The starting design is a 118-residue nanobody modelled against a cupin type-2 domain-containing protein from Mycoplasmopsis gallinarum. All structures and binding outcomes here are computed, not measured.

Target: MKNLEVHNLHKIVKKISKNQEINYLVTKKDDFELELIFSNHAKTTWLTDKRYEYVFLIKGKAEIETENKQKIKLKSGDFFLIKPNLKHQVVKTSKKVIWIAIYHN

Starting nanobody: QVQLQESGGGLVQPGGSLRLSCIASGRTDILNVMGWFRQVPGKERTFVSGIELNGDGTYYVNSVKGRFTISRDRAKNTVYLQMNSLKPEDTAVYYCAAGKSIDELDYWGQGTQVTVSS

In silico complex, binder last:
């Protein structure tokens, strides 16, 4: 029997060690992926993906840099598209950050 | 009143694969999440991966995403961690854990050693 399950983004991961990032995979299909990302003062390596990636900053603040030397400060409510193969890096985040990432081909 | 038993650890060369298993017994109806942590001697336990038992969600620390896959067999109350593309830095004792949420893991196994070396 199928039921409606309600989740709250703020309650899925409440504690994250400093400098860590945890990925919660909501669903993944051949042409679609949805994940939540929880970060605490995090910095990533340079990232790239062959897919389109829509990123939503739900809580907190962050700074990203692209391979084209574009530096972007982000706050809660901001969202953007990362086009295929655009290299980017999260330079830093605030203490508690929640992202939604949506990938499609 | 939950007992967790890990198995599947061992010695493997870099680039190799291992599959860890964790069987839960006892009052498993109170569990919502199971997962894996790992510990290197002299360091604190760190999160690796987790899976929701009453939903479809899976969790990964960034360093293992894409290399490790967590899954479960509901009929056997067993959670698996498929570890591919293993690196020397993955060497650790791996502990199964379970509880009500990824932030509230009250039950722990005794650990299984994974060693990745030439």
């Amino acid at each position: 029997m199928k039921n409606l399950e309600v989740h709250n983004l703020h309650k899925i991961v409440k504690k994250i060690s400093k400098n860590q990032e945890i990925n919660y995979l909501v669903t993944k299909k051949d042409d679609f992926e949805l994940e939540l990302i929880f970060s605490n003062h995090a910095k990533t390596t340079w990232l790239t993906d062959k897919r389109y990636e829509y990123v939503f900053l739900i809580k907190g603040k962050a700074e990203i840099e692209t391979e084209n030397k574009q530096k972007i400060k982000l706050k809660s409510g901001d969202f953007f598209l990362i086009k295929p193969n655009l290299k980017h890096q999260v330079v830093k985040t605030s203490k508690k950050v929640i992202w939604i990432a949506i990938y499609h081909n | 009143q939950v007992q967790l038993q890990e198995s599947g650890g061992g010695l493997v060369q870099p680039g190799g694969s291992l599959r860890l298993s964790c069987i839960a017994s006892g009052r498993t109806d109170i569990l919502n999440v199971m997962g894996w942590f790992r510990q290197v001697p002299g360091k604190e336990r760190t999160f690796v991966s987790g899976i929701e038992l009453n939903g479809d969600g899976t969790y990964y620390v960034n360093s293992v995403k894409g290399r490790f896959t967590i899954s479960r067999d509901r009929a056997k109350n067993t959670v698996y961690l498929q570890m591919n593309s293993l690196k020397p830095e993955d060497t650790a004792v791996y502990y199964c854990a379970a509880g009500k949420s990824i932030d509230e893991l009250d039950y722990w196994g005794q650990g299984t050693q994974v060693t990745v070396s030439s």

Numbering is sequential along each chain, with no antibody scheme. The nanobody lies along a target strand, its T58, Y60 and N62 making backbone hydrogen bonds with the target's L25, N23 and E21. Its CDR2 meets target Y24, and its CDR3 reaches the V13–K15 loop. All mutations are in the nanobody, each made on the parent, the best design so far.

Is predicted binding diminished in the G57S mutant?

Result: Yes, diminished. In CDR2, G57 only grazes target Y24 and L25, whereas serine packs and hydrogen-bonds with Y24. These gains do not explain the decline; the loop may need glycine's flexibility.

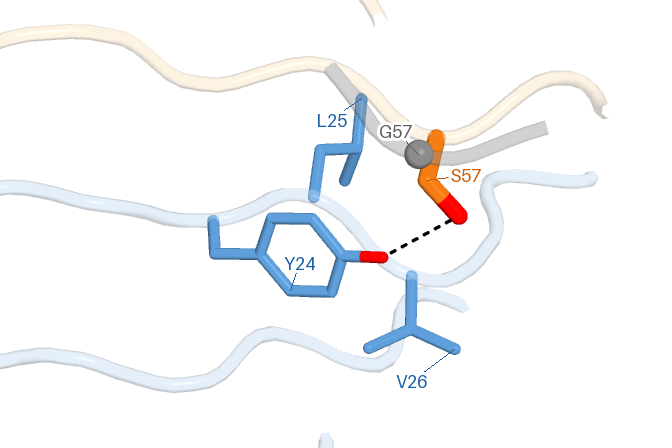
G57S near target Y24, L25 and V26, with the old side chain gray, the new one orange and target residues blue. Only one of the repeated predictions is pictured each time, with dashes for its possible hydrogen bonds; the description keeps to bonds found in a majority of the models.

Does D56F make the nanobody a weaker predicted binder?

Result: No, a stronger one. The CDR2 aspartate hardly reaches target L25, while phenylalanine rests against target H7 and Y24, rings that probably suit an aromatic partner. This mutant becomes the parent.

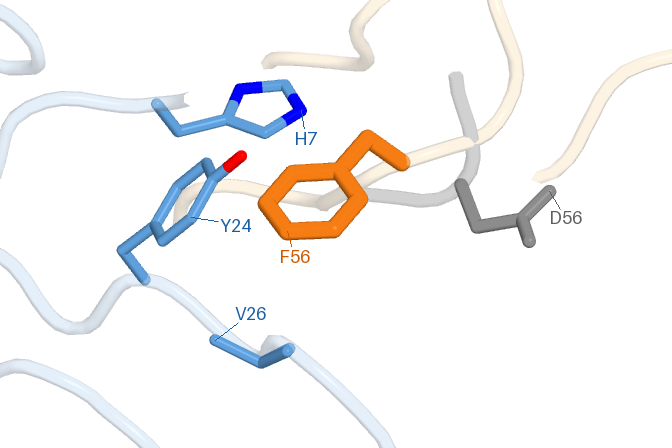
D56F with target H7, Y24 and V26.

Suppose we introduce D103V. What happens to predicted binding?

Result: It decreases sharply. D103, in CDR3, packs against target K14 and K15 and hydrogen-bonds to their backbone. Valine's side chain cannot make such bonds, which may be why the mutant has no reliable placement.

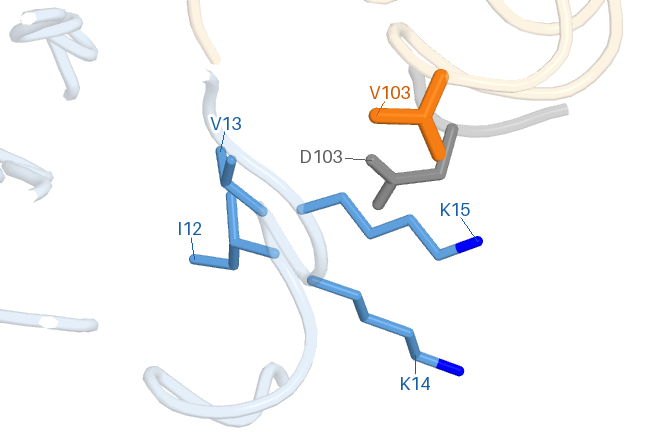
D103V beside target I12 through K15.

Is predicted binding diminished by E52L?

Result: Yes, greatly. E52, in CDR2, both packs and hydrogen-bonds with target Y24. Leucine offers nonpolar surface but no polar group, and the binding position becomes uncertain.

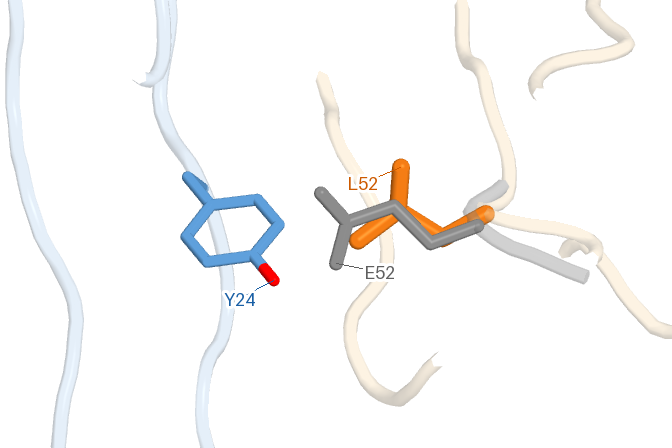
E52L with target Y24.

Does E52W weaken predicted binding?

Result: Yes, severely. Tryptophan replaces the carboxylate facing target Y24 with a bulky ring, and no dependable complex emerges. Aromatic surface apparently cannot substitute for this polar contact.

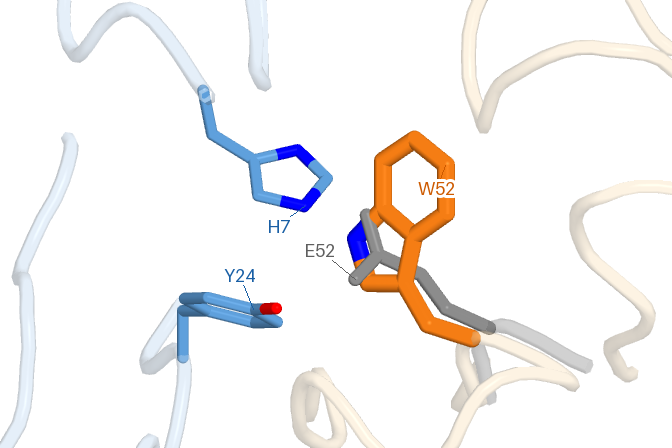
E52W near target H7 and Y24.

What happens to predicted binding with D103I?

Result: It falls steeply, and the fit is left in doubt. Like valine, isoleucine is branched and nonpolar, probably a poor match for the backbone of target K14 and K15.

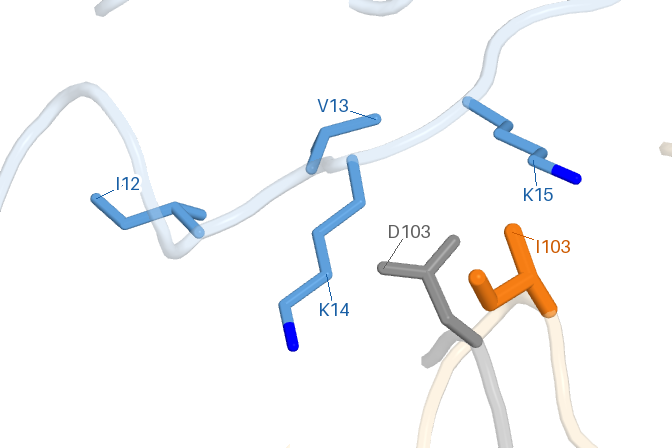
D103I alongside target I12 through K15.

Is the I102R mutant's predicted binding diminished?

Result: Yes, drastically. I102, in CDR3, makes a hydrophobic contact with target V13. Arginine gives no trustworthy placement, perhaps because it brings charge to a nonpolar spot.

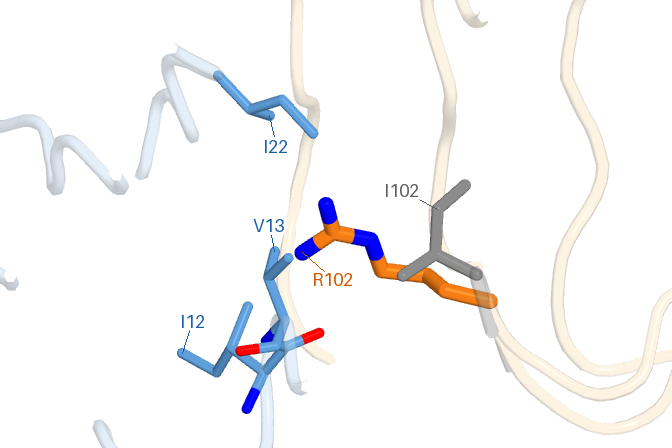
I102R laid onto the parent's pose, with target I12, V13 and I22.

Does Y59N make for a weaker predicted binder?

Result: Yes, far weaker. Y59, in CDR2, nestles among target I12, V13, I22 and Y24, and in this parent hydrogen-bonds to the I12 backbone. Asparagine is probably too small and polar for this patch, and the complex is poorly defined.

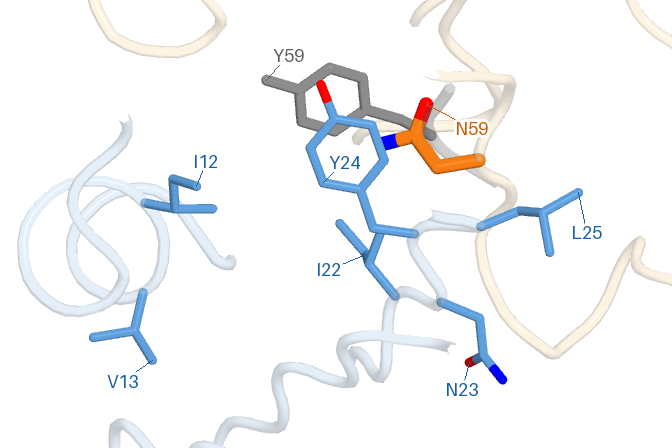
Y59N with target I12, V13 and I22 through L25.

If we introduce Y59R, what happens to predicted binding?

Result: It drops heavily, again without a convincing pose. Arginine has length, but its flexible, charged side chain seems unable to replace a ring among target I12, V13, I22 and Y24.

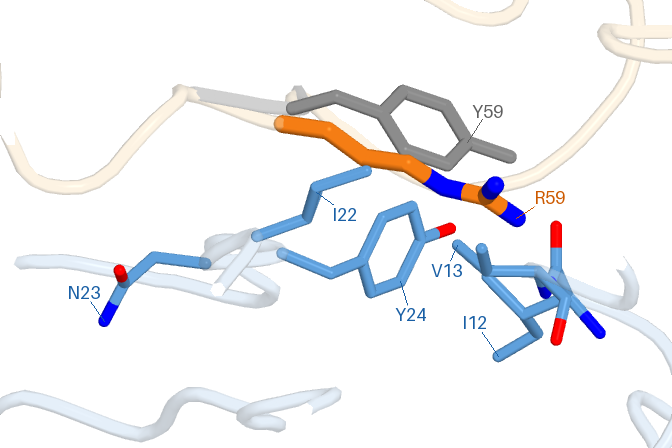
Y59R overlaid on the parent's pose, near target I12, V13 and I22 through Y24.

Is predicted binding diminished with I102M?

Result: Yes, diminished. The contact with target V13 disappears, and methionine finds no lasting replacement. Being hydrophobic seems insufficient here if the side chain is also flexible.

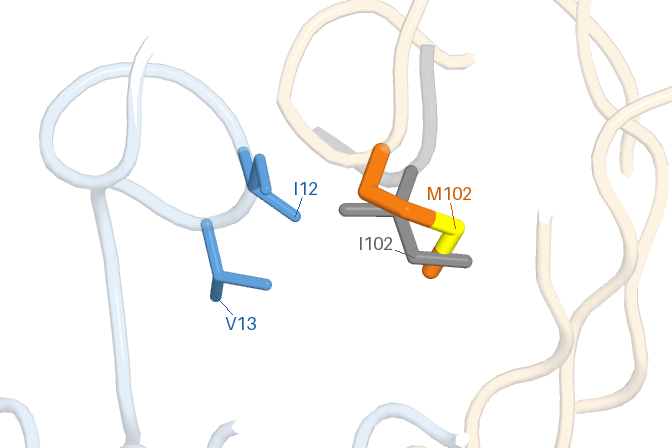
I102M near target I12 and V13.

Does E52N weaken the predicted interaction?

Result: Yes, greatly. Asparagine keeps a hydrogen bond to target Y24 but stops packing against it, as does the nanobody's F56. Backbone bonds gained from F56 to Y24 and from Y60 to target N23 do not compensate. The missing negative charge may matter.

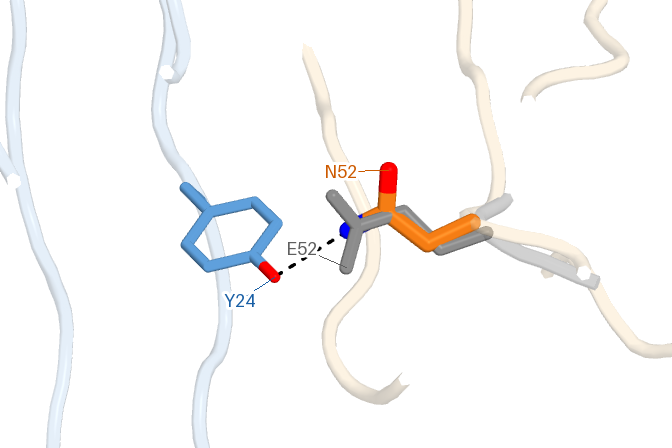
E52N beside target Y24.

Suppose we make I102Y. How does predicted binding respond?

Result: It stays about level, and the parent is retained. Tyrosine packs against target V13 as isoleucine does, suggesting that a firm ring also serves. Elsewhere, F56 gains contact with target V26, while D103 stops packing against target K15.

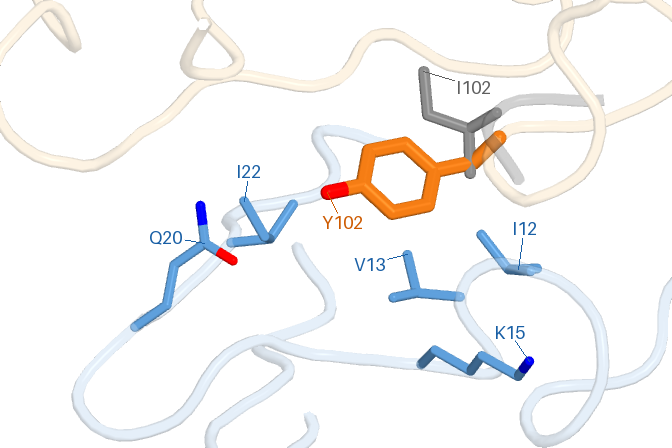
I102Y with target I12, V13, K15, Q20 and I22.

Is predicted binding diminished in the N54Y mutant?

Result: Yes, severely. N54, in CDR2, only brushes target E5 and H7, yet tyrosine leaves the nanobody without a reliable placement. Those faint contacts explain little, though a large ring may crowd the loop.

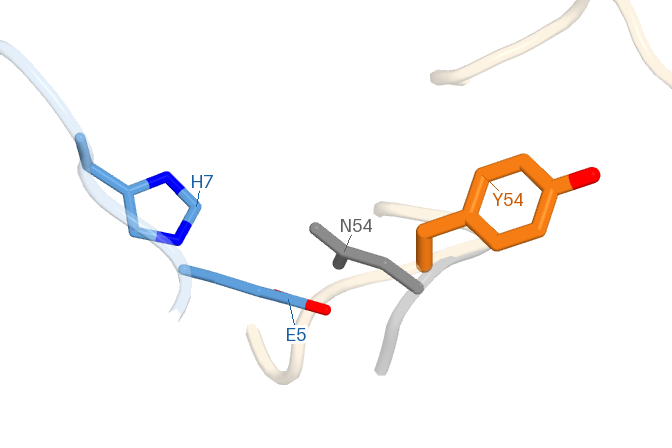
N54Y near target E5 and H7.

Does F56N make the nanobody a weaker predicted binder?

Result: Yes, weaker. Packing against target H7 and Y24 is lost, and asparagine makes no consistent contact, although Y60 gains a backbone bond to target N23. This supports the inference that the ring is what helps.

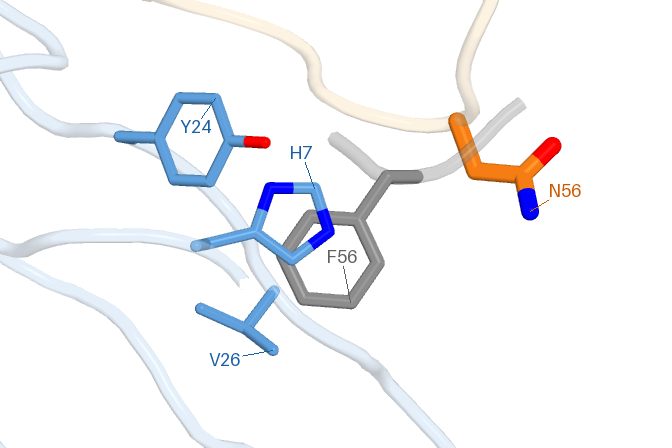
F56N with target H7, Y24 and V26.

What happens to predicted binding if we introduce E52D?

Result: It increases. Aspartate preserves both the hydrogen bond and the packing with target Y24, and F56 now also reaches target V26. A shorter acid may let CDR2 settle more snugly. The new parent carries E52D/D56F.

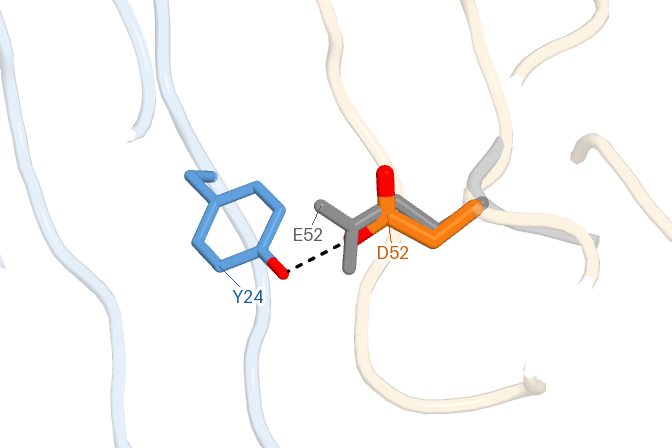
E52D next to target Y24.

Is predicted binding diminished by N54S?

Result: No, it is enhanced. In this parent N54 hydrogen-bonds to target E5, whereas serine scarcely meets it, so contacts do not account for the gain. Given the tyrosine result, small size may suit the loop. N54S joins the parent.

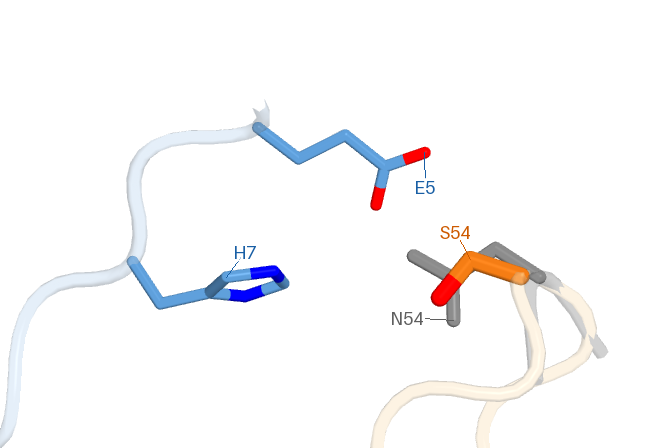
N54S with target E5 and H7.

Does Y59W weaken predicted binding?

Result: Yes, it does. Tryptophan still packs against target I12, I22 and Y24 and adds a hydrogen bond to the I12 backbone, but loses V13. The nanobody's D52 also loses its bond and packing with Y24, suggesting that the larger ring disturbs its neighbours.

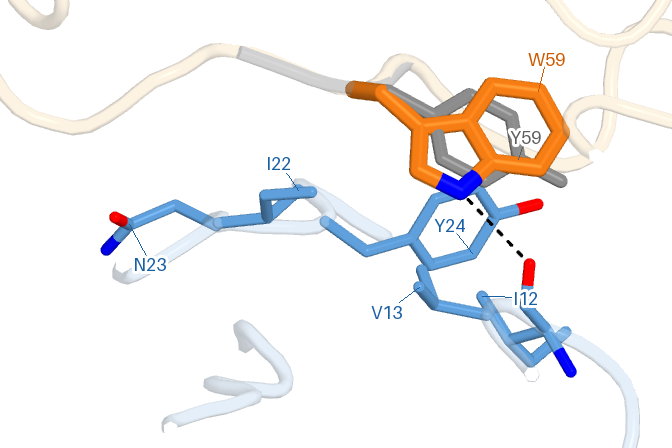
Y59W among target I12, V13 and I22 through Y24.

Suppose we introduce D103N. What happens to predicted binding?

Result: It stays roughly put, and the parent is kept. Backbone hydrogen bonds shift from target K14 and K15 to K11, I12 and K14, with packing against V13 and K14. Elsewhere, S54 bonds to target E5, F56 touches E5, and V61 touches target Q20. Hydrogen bonding seems to matter more than charge at 103.

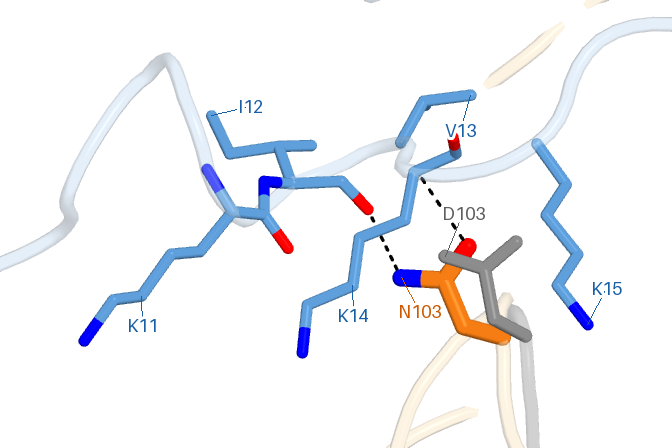
D103N beside target K11 through K15.

The best design overall is E52D/N54S/D56F, predicted to bind far better than the start, with a confidently modelled interface.

Final nanobody: QVQLQESGGGLVQPGGSLRLSCIASGRTDILNVMGWFRQVPGKERTFVSGIDLSGFGTYYVNSVKGRFTISRDRAKNTVYLQMNSLKPEDTAVYYCAAGKSIDELDYWGQGTQVTVSS

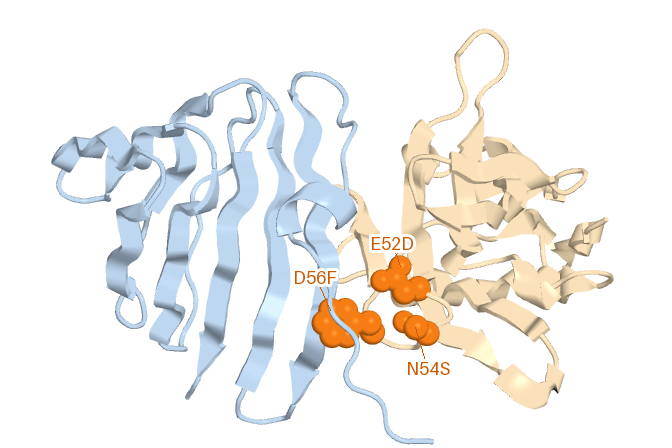
The final complex, with the target pale blue, the nanobody pale orange and the side chains that differ from the start as orange spheres.

The predictions favor a binder that pairs with the target's E21–L25 strand and surrounds its Y24. The backbone pairing through T58, Y60 and N62 is present in both the starting and final designs, as are F47 against target I22 and the salt bridge from K65 to target E35, though none of these positions is tested by mutation.

Around target Y24, the models prefer an acid at nanobody position 52, aspartate above glutamate, and phenylalanine at 56 to cover target H7, Y24 and V26. Tyrosine fits best at 59, against target I12, V13, I22 and Y24. Nearby CDR2 positions do best small, with serine at 54 and glycine at 57. In CDR3, the predictions favor isoleucine or tyrosine at 102 against target V13, and aspartate or asparagine at 103 to hydrogen-bond with the target's backbone.

They disfavor uncharged residues at 52, a bulky ring at 54, small polar residues at 56, asparagine, arginine or tryptophan at 59, long flexible side chains at 102, and branched nonpolar ones at 103.